# Fitting a minibinder to the helices and strand of TorD

This site on the molecular chaperone TorD from Parasutterella posed a problem of mixed chemistry. Its helices presented leucines and aromatic rings among charged and amide side chains, with a short strand and loops alongside. A binder had to cover the oily surface without leaving polar groups cut off from both water and a hydrogen-bonding partner.

The target sequence was: MVSIKQSEVALNHSSEQCSELFFKTLGLLFLNGPSEENVQLLTLGLENCRQCGLISQAEYEELSEQLDLQALGRDYGSLFCLGSSSLSLYESVWLTGLAMQEPRDELRKILRACSLKPNTNSNEPEDHLGFIYYCVGMLLEKRRGADGDLRESEDMSPLKETVSHLKWTRLLAGAISDRHAGNFYSNIVSIANRLANETINKND

The starting minibinder, 82 residues long, was: MTIEELEFKLAIIEFMILLERFSFLREINMGPEDDDDDDEDDYERIRERTQRRIFLLKKEYEELEEELEEAEEEEEEEEEEE

All structures and binding outcomes described here were computed, not measured.

At the start, the binder's first helix laid F8, I12, F15, M16, L19 and F22 along a surface that included target L21, L41 and L44. Further along, binder S23, I28 and M30 met target Y134. Each round applied script-chosen changes to the baseline, the best binder design up to that point.

## The first helix and its flanks

Round 1 combined R26I and M30Y, and predicted affinity decreased. Binder R26, at the end of the first helix, had lain against target L28 and N32, hydrogen-bonded to target S35 and formed a salt bridge with target E37. Isoleucine, which has no polar side-chain atoms, touched only target Y134. On the binder's strand, Y30 traded methionine's contacts with target Y134 and M138 for target N119 and F131, plus a backbone hydrogen bond to target K117. The lost polar bonds may have mattered, but the pose also shifted, and neither change could be blamed alone.

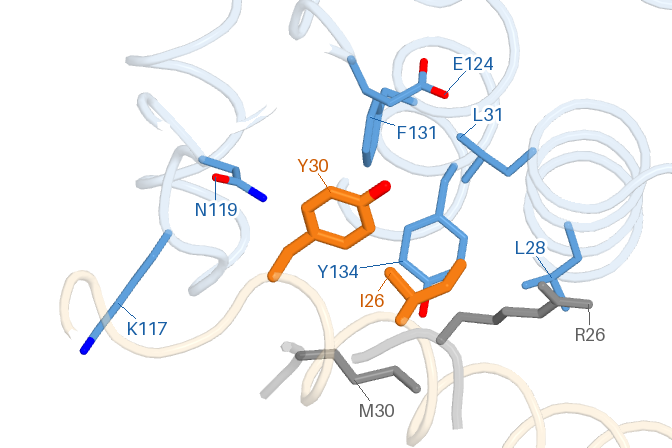
R26I and M30Y near target L28, K117, N119, F131 and Y134, with the old binder laid onto the new pose, old side chains in gray, new ones in orange and target residues in blue. Throughout, dashed lines are the polar contacts of just the one model drawn; only those that persist from model to model count as bonds in the text.

Round 2, with L19Y and E33V, scored below the baseline. Binder L19 had rested on target L21, K24 and L41, whereas tyrosine reached target L28 and left L21. In a binder loop, V33 settled against target S115 and L116. Meanwhile, binder S23 and I28 both lost their contact with target Y134, suggesting that the larger ring may have disturbed its neighbors.

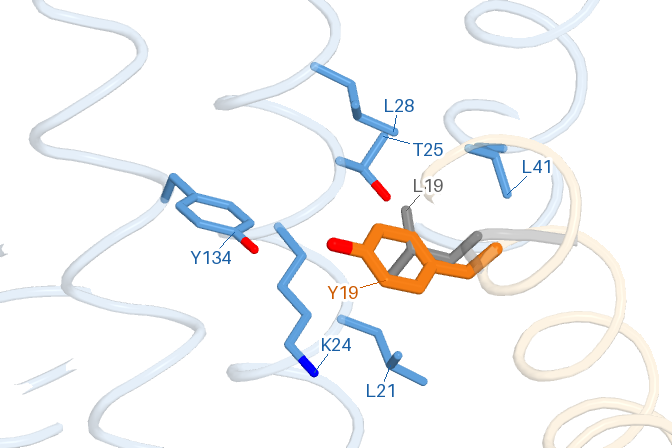
L19Y among target L21, K24, T25, L28, L41 and Y134.

Round 3 introduced L18Q and L19F, and predicted binding was greatly reduced. Binder L18 had only grazed target Q40, L41 and L44, while L19 sat well within the interface. The variant could not be placed reliably, so its contacts were unknown. A rigid ring may have fitted poorly at position 19, although the polar glutamine could also have contributed.

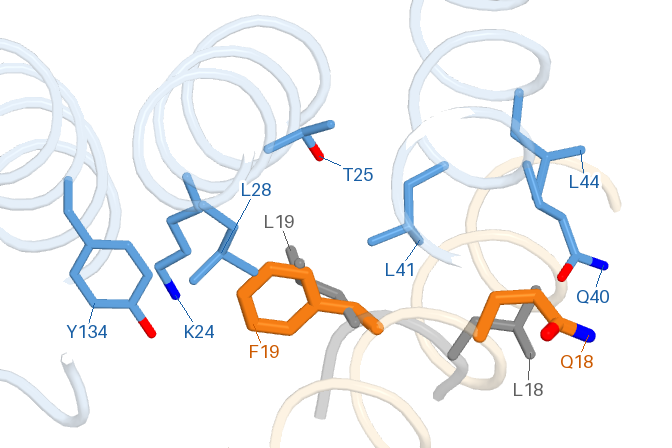
L18Q and L19F beside target K24, L28, Q40, L41 and L44.

In round 4, L19D with F22L was computed to be strongly unfavorable. Binder F22 had covered target E37 and L41, next to the patch under L19, and no dependable bound arrangement emerged once both were replaced. Aspartate holds its charge close to the backbone, where it would probably have lost water against the target's leucines.

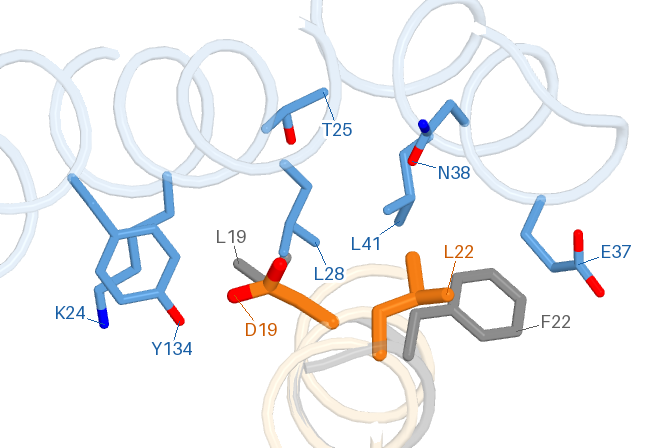
L19D and F22L laid onto the earlier design's pose, near target K24, L28, E37, N38 and L41.

Round 5 paired L19D with I46K, and predicted affinity decreased sharply. Binder I46, on the second helix, had merely brushed target N119. The variant's position on the target was again uncertain. With two large losses sharing L19D, aspartate became the likelier cause, though it was never tried alone.

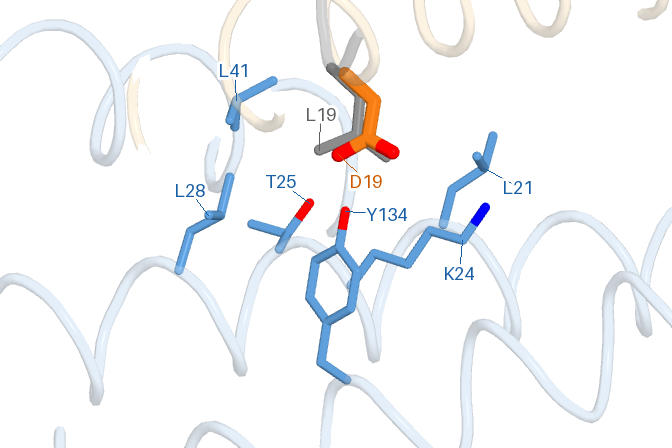
L19D laid onto the earlier design's pose, facing target L21, K24, L28 and L41.

Round 6 made S23D and R45W and scored far below the baseline, which was still the starting design. Binder S23 had hydrogen-bonded to target Y134, while R45 on the second helix had no consistent target partner. No trustworthy pose was available, but one plausible reading was that a charged carboxylate could not replace a small hydroxyl in this setting.

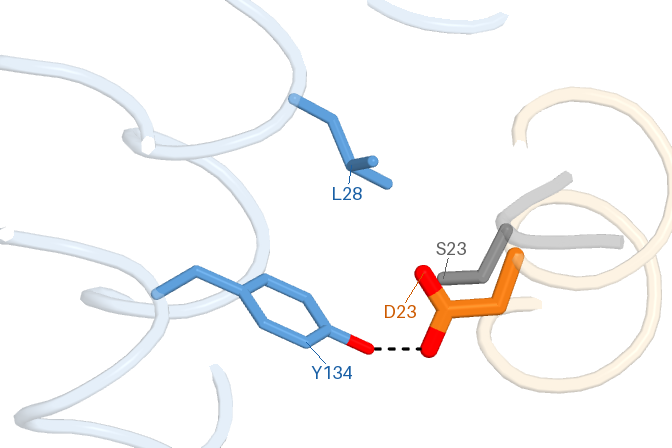
S23D next to target L28 and Y134.

## The strand and the loop before it

Round 7 brought N29P and G31L, and predicted binding was improved. Both original residues had made only glancing contact. Binder P29 now nestled against target L31 and Y134 and formed a backbone hydrogen bond with target N119. Binder L31 bonded backbone to backbone with target K117 and lay against target K117 and N119, although distant binder F8 lost target S14.

Proline restricts backbone motion, and leucine is less flexible than glycine, so the pair may have held this segment in a shape suited to the target's strand. Both changes entered the baseline.

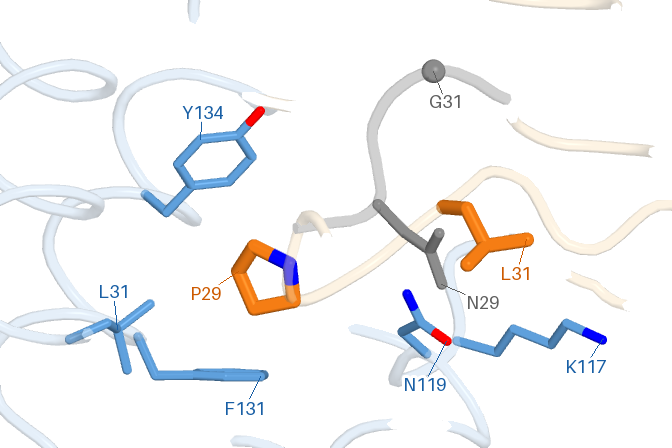
N29P and G31L with target L31, K117, N119, F131 and Y134, the old binder laid onto the new pose.

## Along the first helix and the strand

In round 8, A11S and M16A were introduced, and predicted affinity increased. Binder A11 had lacked a stable contact, whereas the serine hydrogen-bonded to target N48. Alanine at position 16 still touched target L21, as methionine had, and binder I12 moved from target N48 to C18. The gain could have come from the new polar bond, the reduced bulk or both. The two changes were carried forward.

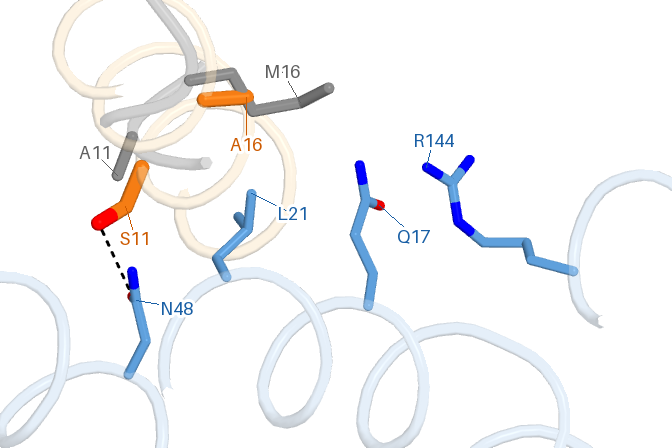
A11S and M16A near target Q17, L21, N48 and R144.

Round 9 tried I12P and P32E, a combination computed to be highly unfavorable. Binder I12 had fitted against target S14, Q17 and C18, while P32 on the strand scarcely reached target S115. No reliable complex was obtained. Proline lacks the backbone NH that a helix needs, so disruption of the first helix was a reasonable suspicion.

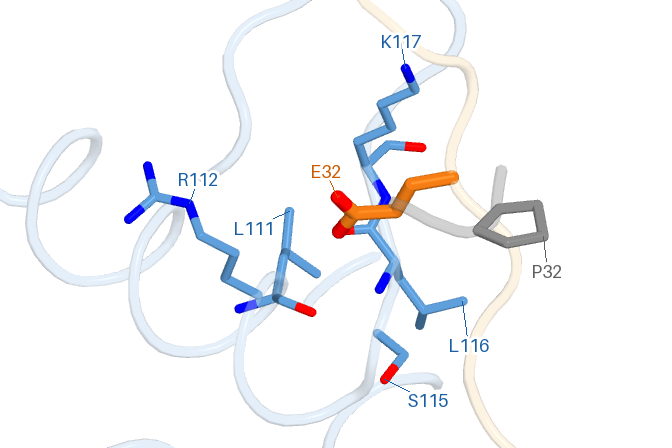
P32E laid onto the earlier design's pose, by target L111, R112, S115, L116 and K117.

With L19E and E33Q in round 10, predicted binding was essentially unchanged, and the baseline was kept. Binder E19 preserved leucine's contacts with target L21, K24 and L41. In the binder's loop, Q33 stayed against target K117 and added packing and a backbone hydrogen bond with target S115.

Glutamate is one methylene longer than aspartate, perhaps enough to cover the patch while carrying its charge toward water or the target lysine. Alternatively, a gain at position 33 may have masked a loss at 19.

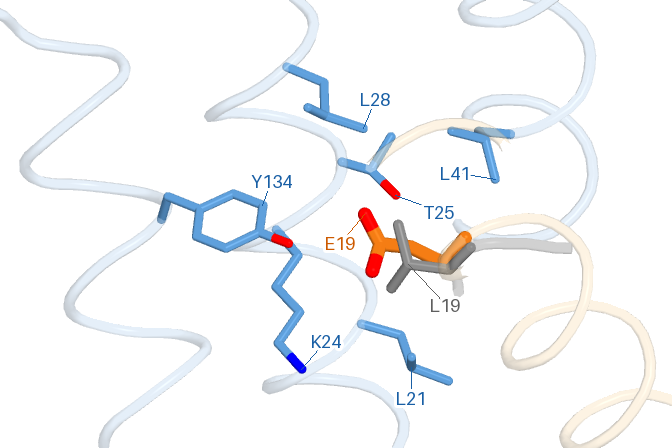
L19E among target L21, K24, T25, L28, L41 and Y134.

Round 11, carrying I12M and P29E, scored far below the baseline. Binder M12 kept target S14 and Q17 but lost C18. Binder P29 had been bonded to the backbone of target N119 and, in this baseline, touched target F131, whereas glutamate made no lasting contact. Binder I28 also came away from target Y134. Loosening of the loop offered one explanation, and poorer helix packing another.

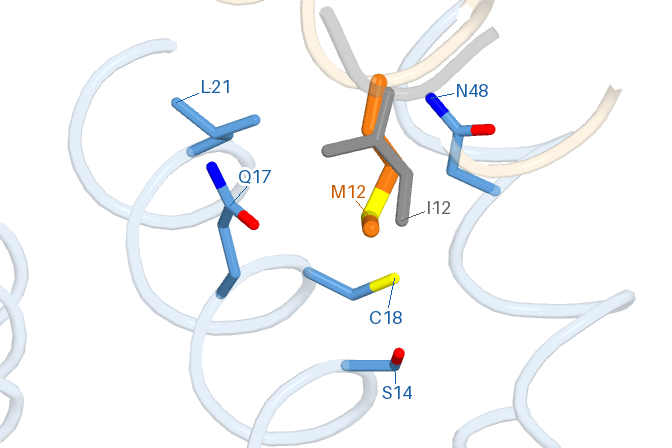
I12M beside target S14, Q17, C18, L21 and N48.

Round 12 combined A16L and M30A, and predicted affinity decreased steeply. Binder A16 had touched target L21, and binder M30 had leaned on target Y134. The variant had no credible placement to inspect. Leucine may have crowded the helix interface, or alanine may have left the target's aromatic ring uncovered.

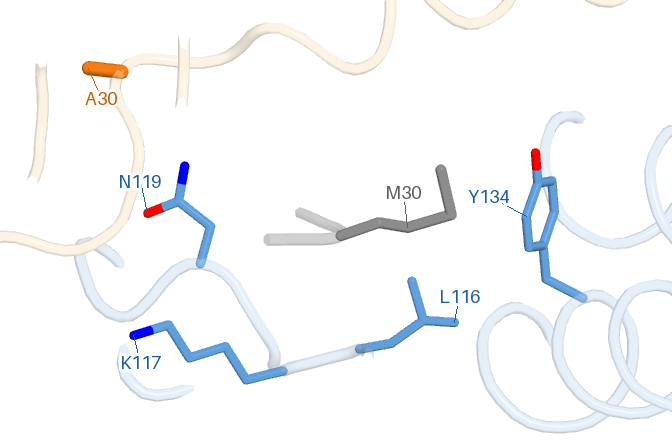
M30A laid onto the earlier design's pose, near target L116, K117, N119 and Y134.

In round 13, with A16Q and L31A, predicted binding was reduced. Binder Q16 retained target L21 and gained a hydrogen bond to target Q17, but binder I12 lost target C18. Binder A31 kept the backbone bond to target K117 while giving up leucine's packing against it. The added hydrogen bond apparently did not make up for the lost packing.

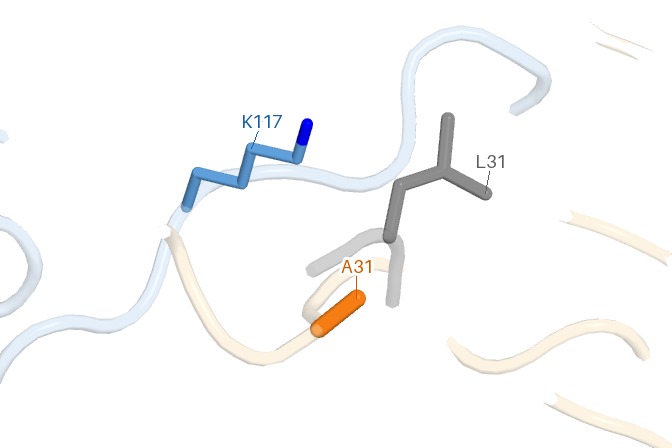
L31A next to target K117.

## Where the first helix meets the loop

Round 14 made L19Y and F22W, which together were computed to be unfavorable. As in round 2, binder Y19 exchanged target L21 for L28, and binder S23 lost its hydrogen bond to target Y134. Binder W22 kept target E37 and L41, but both it and binder L18 lost target Q40. The repeated pattern pointed toward tyrosine at position 19 without clearing the tryptophan.

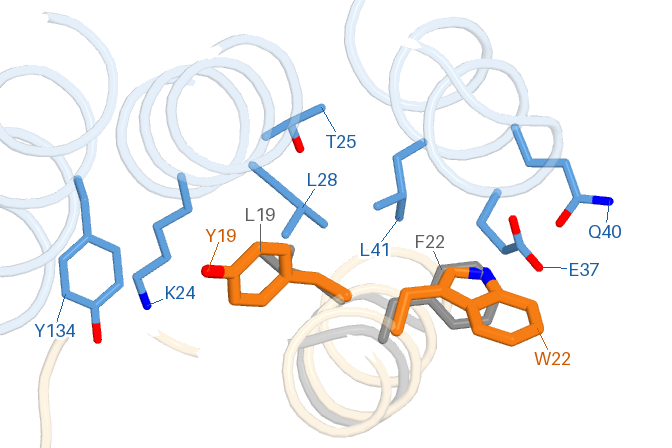
L19Y and F22W near target K24, L28, E37, Q40, L41 and Y134.

Round 15 introduced F22Y and I28Y and scored above the baseline. Binder Y22 retained target E37 and L41, left Q40, reached L28 and N38, and hydrogen-bonded to target S35 and N38. Tyrosine plausibly suited this boundary by keeping a ring on the hydrophobic surface while offering a hydroxyl to the polar rim.

In the loop, binder Y28 gave up isoleucine's contact with target Y134 and made a backbone-mediated hydrogen bond with target N119. Binder P29 gained target L28, while binder L31 stopped packing against target K117. Both changes were kept, with their separate contributions unresolved.

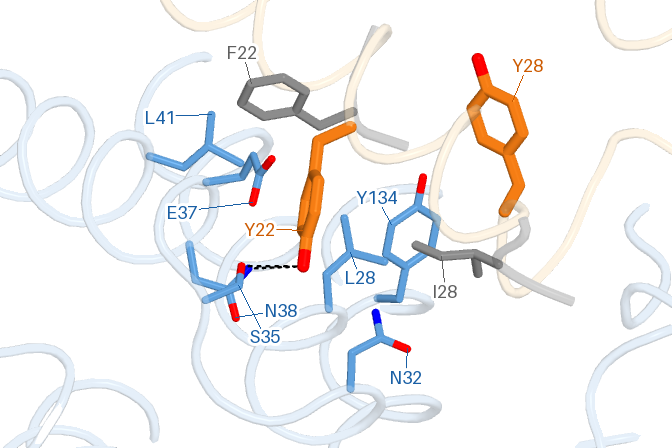
F22Y and I28Y with target L28, N32, S35, E37, N38, L41 and Y134.

## The whole interface

The best design carried A11S, M16A, F22Y, I28Y, N29P and G31L. It scored far above the start, with a confidently predicted interface.

Its sequence was: MTIEELEFKLSIIEFAILLERYSFLREYPMLPEDDDDDDEDDYERIRERTQRRIFLLKKEYEELEEELEEAEEEEEEEEEEE

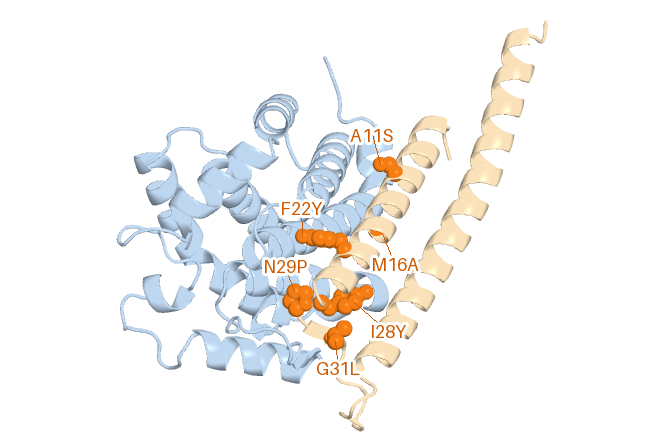
The whole final complex, with the target in pale blue, the binder in pale orange and side chains that differ from the start as orange spheres.

The predictions favored a hydrophobic helix face, with binder F8, I12, F15 and L19 covering the surface around target C18, L21, L41 and L44, and a small alanine at position 16. Polar groups bordered that face: binder S11 bonded to target N48, Y22 to target S35 and N38, S23 to target Y134, and R26 to target N32. Binder R53 kept a salt bridge with target E141, despite lying near the like charge of target K24.

Beyond the helix, the favored design had proline at 29, methionine at 30 against target L111, F131, Y134, C135 and M138, and leucine at 31. This stretch and the following loop made backbone hydrogen bonds with target N119, K117 and S115.

Because changes came in pairs, preferences at single positions remained inferences. The predictions favored avoiding aromatic rings or aspartate at binder position 19, although glutamate appeared tolerable. They also weighed against proline or methionine at 12, larger residues at 16, leucine or tryptophan at 22, aspartate at 23, isoleucine at 26, glutamate at 29, tyrosine at 30, and trimming 30 or 31 to alanine.